# Tuning a nanobody against a Corynebacterium IrrE-like protein

The surface this nanobody covers is built mostly from helices, with a few loop residues, and mixes hydrophobic side chains with arginines and acidic groups. It belongs to an IrrE N-terminal-like domain-containing protein from Corynebacterium. None of these binders has been made or assayed, and all structures and outcomes are computed.

Target sequence: MIDALIATAERRGYRVAWHRGGPKAAWMPPVTISLRLGMSDTQTLCALAHELGHAVHGDPPGHTGACERRADLFAARLLIDPDEYRRAEAIYGTAPARLAEELGVTQHLLCVWKTIFERTKINVR

Starting nanobody: QVQLVESGGGMVQPGGSLRLSCAASGFDLSWGLMSWVRRAPGKGPEWVSDITPDDGITWYADSVKGRFTISRDNAKNTLYLQMNSLKPEDTALYYCARHSIRAPGGLLHWGQGTQVTVSS

Predicted starting complex, target first:
Amino acid sequence: MIDALIATAERRGYRVAWHRGGPKAAWMPPVTISLRLGMSDTQTLCALAHELGHAVHGDPPGHTGACERRADLFAARLLIDPDEYRRAEAIYGTAPARLAEELGVTQHLLCVWKTIFERTKINVR
Amino acid sequence: QVQLVESGGGMVQPGGSLRLSCAASGFDLSWGLMSWVRRAPGKGPEWVSDITPDDGITWYADSVKGRFTISRDNAKNTLYLQMNSLKPEDTALYYCARHSIRAPGGLLHWGQGTQVTVSS
Repeated sequence: MIDALIATAERRGYRVAWHRGGPKAAWMPPVTISLRLGMSDTQTLCALAHELGHAVHGDPPGHTGACERRADLFAARLLIDPDEYRRAEAIYGTAPARLAEELGVTQHLLCVWKTIFERTKINVR
Repeated sequence: QVQLVESGGGMVQPGGSLRLSCAASGFDLSWGLMSWVRRAPGKGPEWVSDITPDDGITWYADSVKGRFTISRDNAKNTLYLQMNSLKPEDTALYYCARHSIRAPGGLLHWGQGTQVTVSS
């Protein structure tokens, strides 16, 4: 999963780099996304997706609030497909920790995703 | 079930324009990363353009940048590719594709394609 997302970012002209210590990840305009070494695969995947959200929106470094929410929404939609979620929920139940583990995402992003999913479900009906 | 149906291809002179459509059914195309991919004669698949699920942010291969425009109409559940200033090198079978980073090769679903032929 992480290798596929790295390839996706690089195909679009971004550079994926790695760093030791410090923040989990950083968007470093104009093209660089840096990821902290030593994180789990799930943490690394979610961090990359989040920073890609900043990159595609052209956010400045050190951004706050609304930019963070937008990056989270971008990452959640990118990493969690509604059909995959529905199948996982049917098999593993609704407990957030277990479901996030089975989907290969952080609990935080799963929670963000569920707010989008519930809103969309209401709007489509 | 899930279906992607491409249309709008045809024969056109160099410098001409075409608009491709991709009608999606069985899923909401605004939830995933959607792409146009093309396969020229004797070549493997070549990525052309993406559109994101969130704000509709777009990316293009260098070979089509400035000439092609991807767009999405969520109300019609339809993806578009506006192709301008067409070149013979753009001759290919064009596919609309639904991505999943969990799928092998990154492609979950694709259509049967629509042929674009650019010749003098």

Residues are numbered sequentially along each chain, without an antibody numbering scheme. CDR1, CDR2 and CDR3 are the nanobody's three binding loops. Each variant adds one mutation to the best design so far and is compared with that design.

## 1. Gly32Tyr

With Gly32Tyr in CDR1, predicted affinity rises. The starting nanobody cannot be placed reliably on the target, so there are no earlier contacts to compare. The new tyrosine donates a hydrogen bond to target Asp81, and replacing a flexible glycine may also steady the loop. The mutation is carried forward.

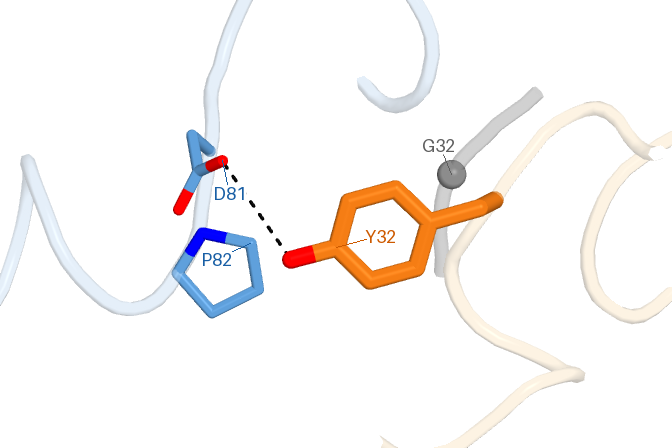
Gly32Tyr, with the old residue in gray, the new one in orange, and target Asp81 and Pro82 in blue. Throughout, dashed lines are the polar contacts of just the one model drawn; the discussion ignores those that don't recur across predictions.

## 2. Arg102Lys

Arg102Lys in CDR3 leaves the ranking about the same. Both side chains lie against target Met1 and Glu84, but only arginine forms a salt bridge with the glutamate. Among other shifts, binder His99 moves its hydrogen bond from target Arg12 to Thr8. Arginine stays, although its salt bridge appears dispensable.

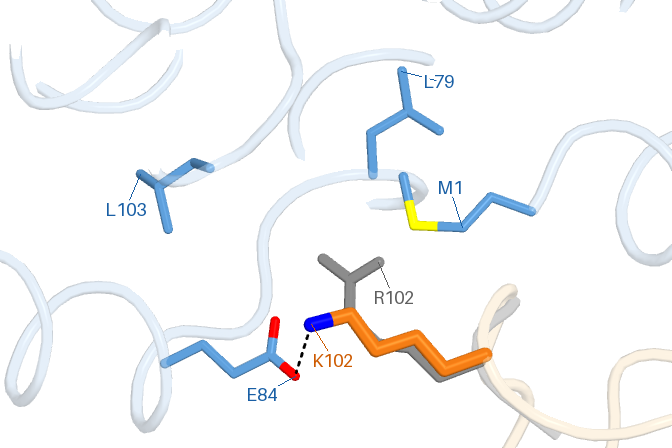
Arg102Lys beside target Met1, Leu79, Glu84 and Leu103.

## 3. His99Phe

The calculation favors His99Phe in CDR3. Histidine hydrogen-bonds to target Arg12, whereas phenylalanine rests against target Leu78, and binder Ile57 gains contact with target Val56. A nonpolar ring probably suits the leucine's surroundings well enough to outweigh the lost hydrogen bond. This variant becomes the best design so far.

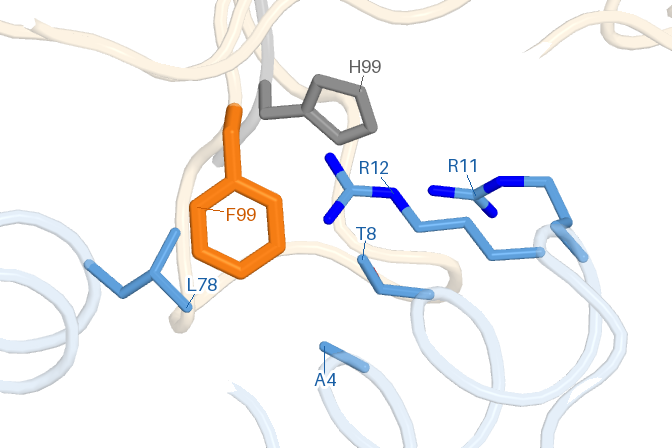
His99Phe among target Ala4, Thr8, Arg11, Arg12 and Leu78.

## 4. Tyr32Arg

Predicted affinity hardly changes with Tyr32Arg in CDR1. Tyrosine hydrogen-bonds to target Asp81 and lies against both it and Pro82, while arginine only grazes the pair. Since arginine does about as well, the earlier gain may owe more to replacing glycine with a substantial side chain than to one hydrogen bond. Tyrosine is retained.

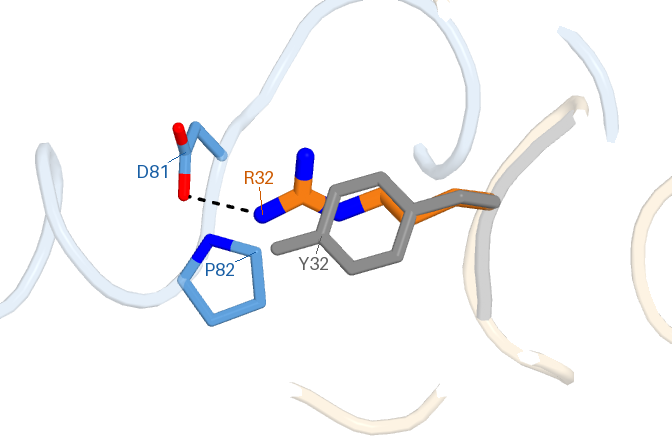
Tyr32Arg next to target Asp81 and Pro82.

## 5. Leu107Arg

The CDR3 variant Leu107Arg ranks lower. Leucine only brushes target Arg11, and arginine finds no lasting partner. The backbone of binder Gly105 also loses its hydrogen bond to Arg11, while binder Ile57 and Ile101 part from target Val56 and Leu45, respectively. Repulsion between the two arginines could be unsettling the loop, and leucine stays.

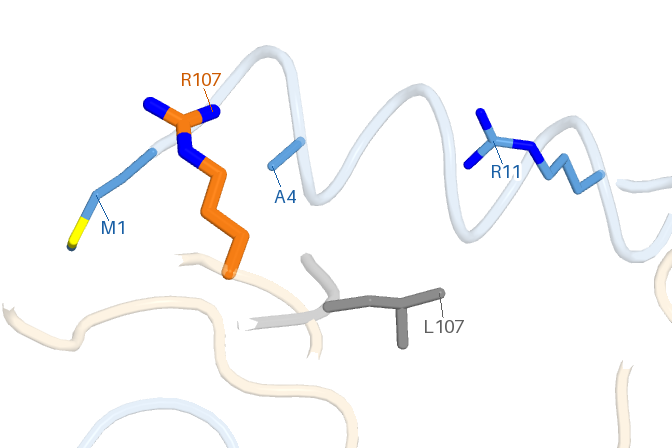
Leu107Arg with target Met1, Ala4 and Arg11.

## 6. Asp50Trp

Asp50Trp in CDR2 is predicted to impair binding severely. Aspartate sits against target Arg12 and forms a salt bridge with it, but with tryptophan the nanobody has no dependable placement at all. Loss of the charge pair, the bulk of the indole ring, or both could be responsible. The mutation is dropped.

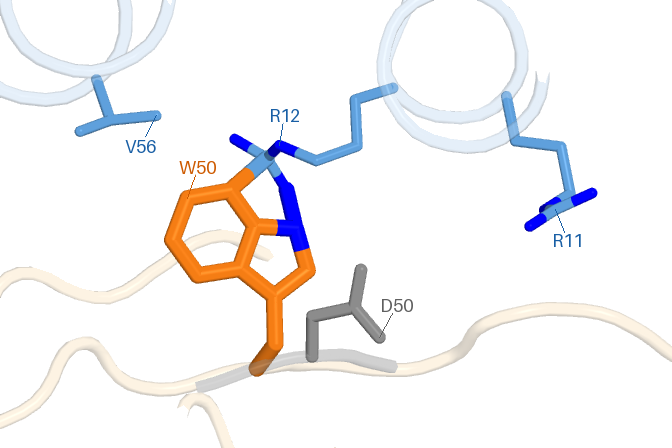
Asp50Trp with target Arg11, Arg12 and Val56.

## 7. Arg98Lys

Arg98Lys, at the base of CDR3, ranks higher. Arginine forms a salt bridge with target Asp81, which lysine only just reaches in this model. Elsewhere, binder Leu107 settles against target Arg11, and binder Arg102 loses a hydrogen bond to the backbone of target Leu103. These contacts do not clearly explain the gain, though the slimmer lysine may let the loop sit better. The mutation is kept.

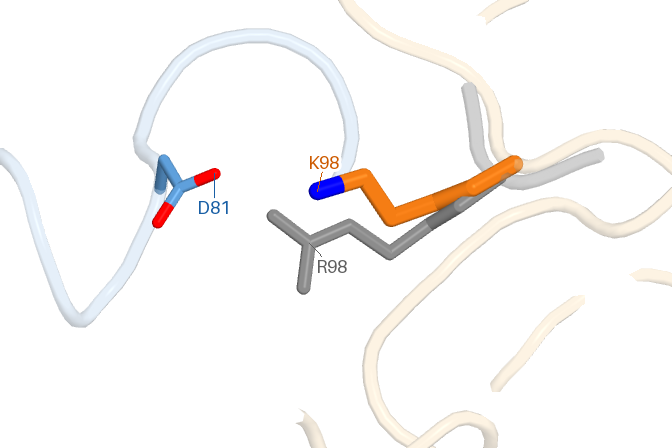
Arg98Lys near target Asp81.

## 8. Ser100Met

Predicted affinity falls sharply with Ser100Met in CDR3. Serine makes glancing contact with target Ala4, while methionine holds no stable contact, and binder Leu107 comes away from target Arg11. The longer side chain may disturb the loop without burying its own hydrophobic surface, although the contacts hardly account for so large a drop. Serine remains.

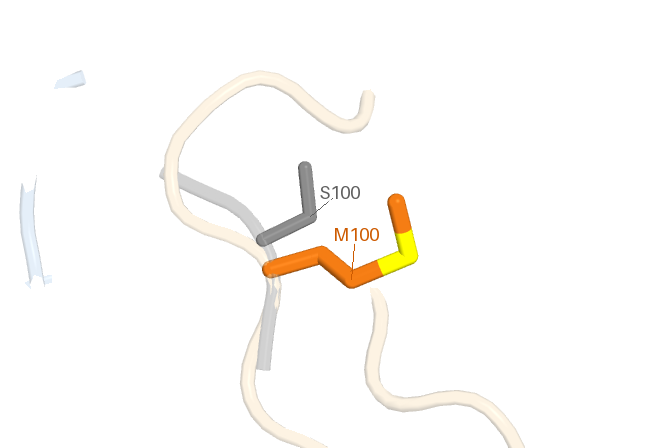
Ser100Met, with no target residue near enough to be drawn.

## 9. Phe99Gly

Phe99Gly in CDR3 is strongly disfavored by the calculation. Removing the ring ends its contact with target Leu78, which binder Leu33 also leaves. Binder Tyr32 and Lys98 pick up target Asp83, and binder Gly105 loses its hydrogen bond to target Arg11. Such widespread rearrangement suggests that phenylalanine anchors the interface, and it stays in place.

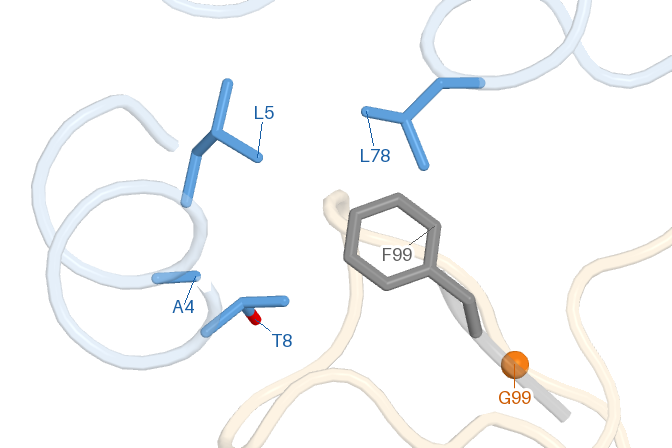
Phe99Gly among target Ala4, Leu5, Thr8 and Leu78.

## 10. Asp55Gly

The calculation is largely indifferent to Asp55Gly in CDR2. Aspartate's hydrogen bond to target His57 disappears, as does packing by binder Leu33 and Pro53 against target Leu78 and Arg77. A new salt bridge between binder Asp50 and target Arg11 may compensate. The best design so far is unchanged.

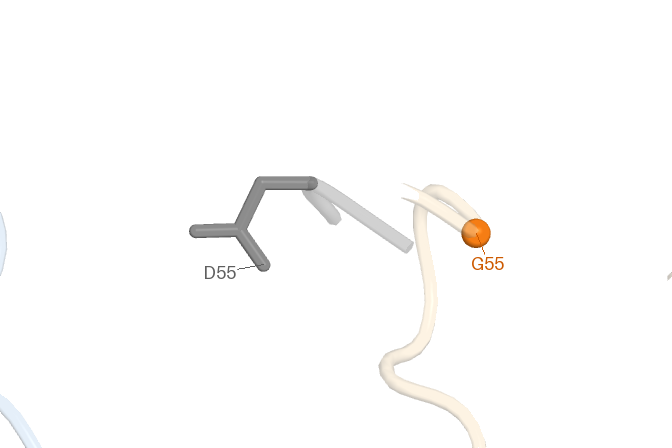
Asp55Gly, with the old binder laid onto the new pose and no target residue close enough to be drawn.

## 11. Trp59Asn

Trp59Asn in CDR2 is predicted to improve binding. Tryptophan spans target Arg12 and Val56, while asparagine keeps only the arginine. Binder Thr52 now meets target Phe74 and binder Phe99 reaches target Ala4, although binder Arg102 loosens against target Glu84. A smaller, polar residue may allow other parts of the nanobody to seat more closely. The mutation is carried forward.

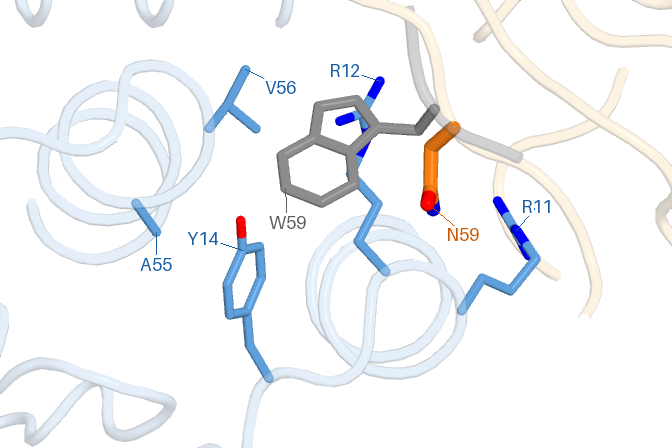
Trp59Asn with target Arg11, Arg12, Tyr14, Ala55 and Val56.

## 12. Asp55Asn

Asp55Asn in CDR2 ranks about level with the best design so far. The neutral amide hydrogen-bonds to target His57 just as the carboxylate does. Together with the glycine variant, this suggests that a negative charge matters little here. Aspartate is retained.

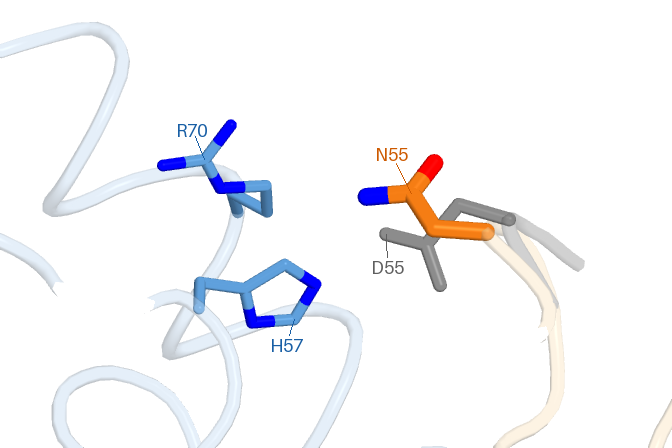
Asp55Asn beside target His57 and Arg70.

## 13. Thr58Ser

With Thr58Ser in CDR2, predicted affinity holds steady. Either residue merely skims target Arg12, so threonine's extra methyl group seems to contribute little. Added packing elsewhere, including binder Thr52 against target Val56 and binder Pro53 against target Phe74, brings no clear benefit. The mutation is not adopted.

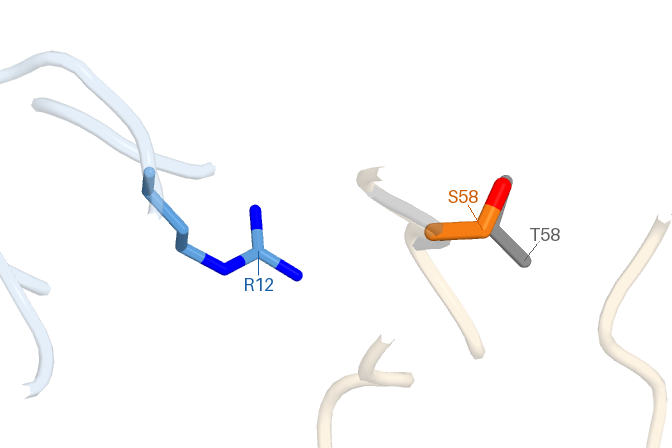
Thr58Ser near target Arg12.

## 14. Ile101Val

Ile101Val in CDR3 is neither favored nor disfavored. Isoleucine fits into a hydrophobic cluster of target Met1, Leu5, Leu45 and Leu79. Valine, one carbon smaller, reaches only Met1 and Leu79, which apparently suffices for a branched nonpolar residue here. Isoleucine stays.

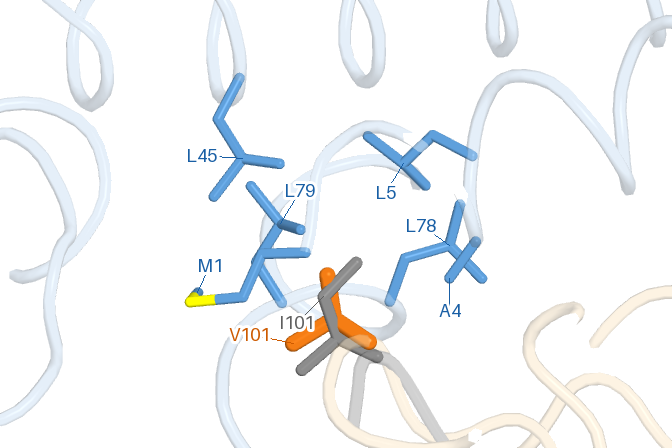
Ile101Val among target Met1, Ala4, Leu5, Leu45, Leu78 and Leu79.

## 15. Asp54Thr

The ranking scarcely moves with Asp54Thr in CDR2. Aspartate lies against target Arg77 in a salt bridge, whereas threonine makes only marginal contact. Charged groups pay a price for shedding water, so the bridge may offer little net gain, or renewed packing of binder Arg102 against target Glu84 may offset its loss. Aspartate is kept.

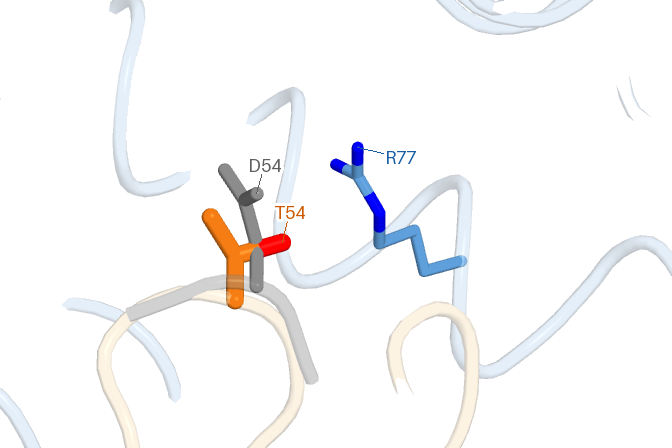
Asp54Thr next to target Arg77.

## 16. Leu33Met

Leu33Met in CDR1 has little effect on predicted binding. Leucine contacts target Leu78, while the longer, more flexible methionine lies against target Thr8 and Phe74. One set of nonpolar contacts seems to substitute for the other. The design keeps leucine.

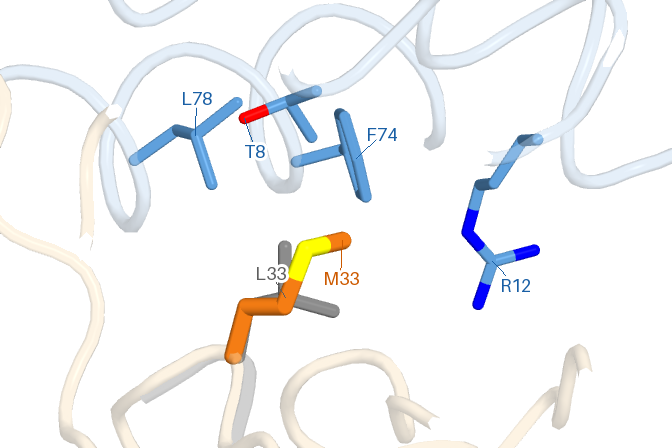
Leu33Met with target Thr8, Arg12, Phe74 and Leu78.

## 17. Gly105Pro

Gly105Pro in CDR3 ranks far lower. The backbone hydrogen bond to target Arg11 survives, and binder Pro53 even gains contact with target Phe74, so the contacts do not explain the result. Proline's ring restricts the backbone and may strain a turn that glycine adopts easily. Glycine remains.

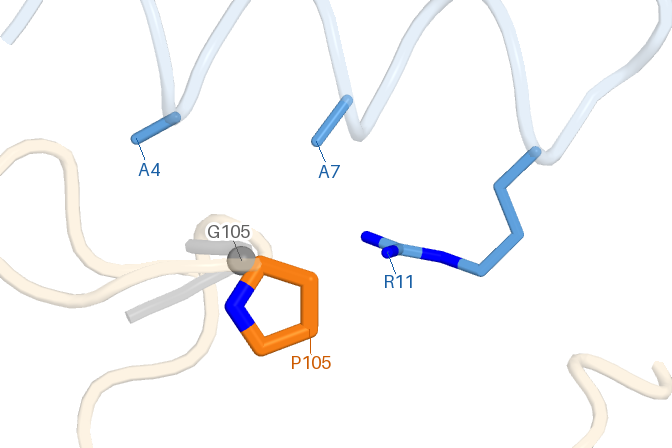
Gly105Pro beside target Ala4, Ala7 and Arg11.

## 18. Asp50Tyr

With Asp50Tyr in CDR2, predicted affinity falls steeply. Tyrosine leans against target Arg12 but cannot replace the salt bridge. Binder Asn59 also loses contact with that arginine, and binder Lys98 loses the salt bridge to target Asp81 that it makes in the best design so far. Both aromatic replacements fare badly, suggesting that this position needs a negative charge, a small size, or both. Aspartate stays.

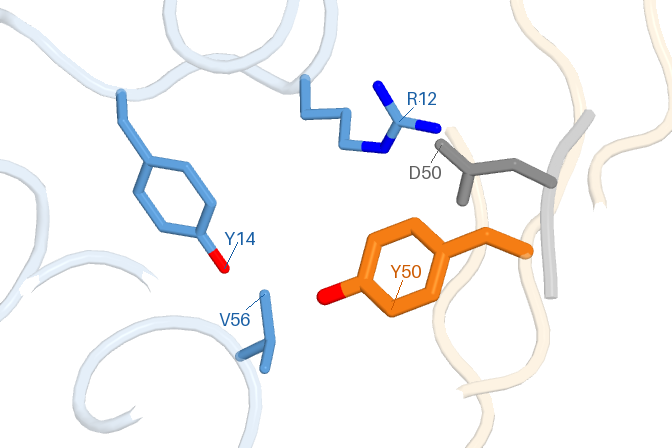
Asp50Tyr with target Arg12, Tyr14 and Val56.

## The final design

The best design overall is variant 11, which combines Gly32Tyr, Trp59Asn, Arg98Lys and His99Phe. It ranks far higher than the start, and its interface is predicted with confidence.

Final nanobody: QVQLVESGGGMVQPGGSLRLSCAASGFDLSWYLMSWVRRAPGKGPEWVSDITPDDGITNYADSVKGRFTISRDNAKNTLYLQMNSLKPEDTALYYCAKFSIRAPGGLLHWGQGTQVTVSS

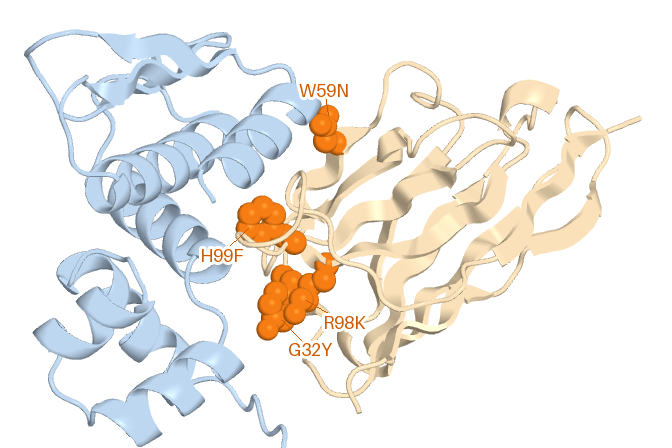
The whole final complex, with the target in pale blue, the binder in pale orange, and side chains that differ from the start as orange spheres.

## What this target wants from a binder

The predictions favor nonpolar CDR3 side chains over the target's leucine-rich patch. Binder Phe99 covers target Ala4, Leu5 and Leu78, and is preferred to histidine and strongly preferred to glycine. Nearby, binder position 101 accepts isoleucine or valine, and position 33 leucine or methionine. Binder Trp31 also packs broadly, against target Arg77, Pro82, Trp113, Ile116 and Ile122, although no variant tests it.

Among the polar contacts, the clearest predicted preference is for a small acidic residue, binder Asp50, facing target Arg12, with asparagine favored over tryptophan at binder position 59. Near target Asp81, the calculation prefers lysine to arginine at binder position 98, and a substantial side chain such as tyrosine or arginine at 32. Binder positions 54, 55, 58 and 102 tolerate the replacements tried, even when a salt bridge or hydrogen bond is lost.

The predictions argue against bulky aromatics at binder position 50 and against stripping the side chain from 99. In the rest of CDR3, they favor a small serine over methionine at 100, a flexible glycine over proline at 105, and a neutral leucine over arginine at 107, beside the target's positively charged Arg11.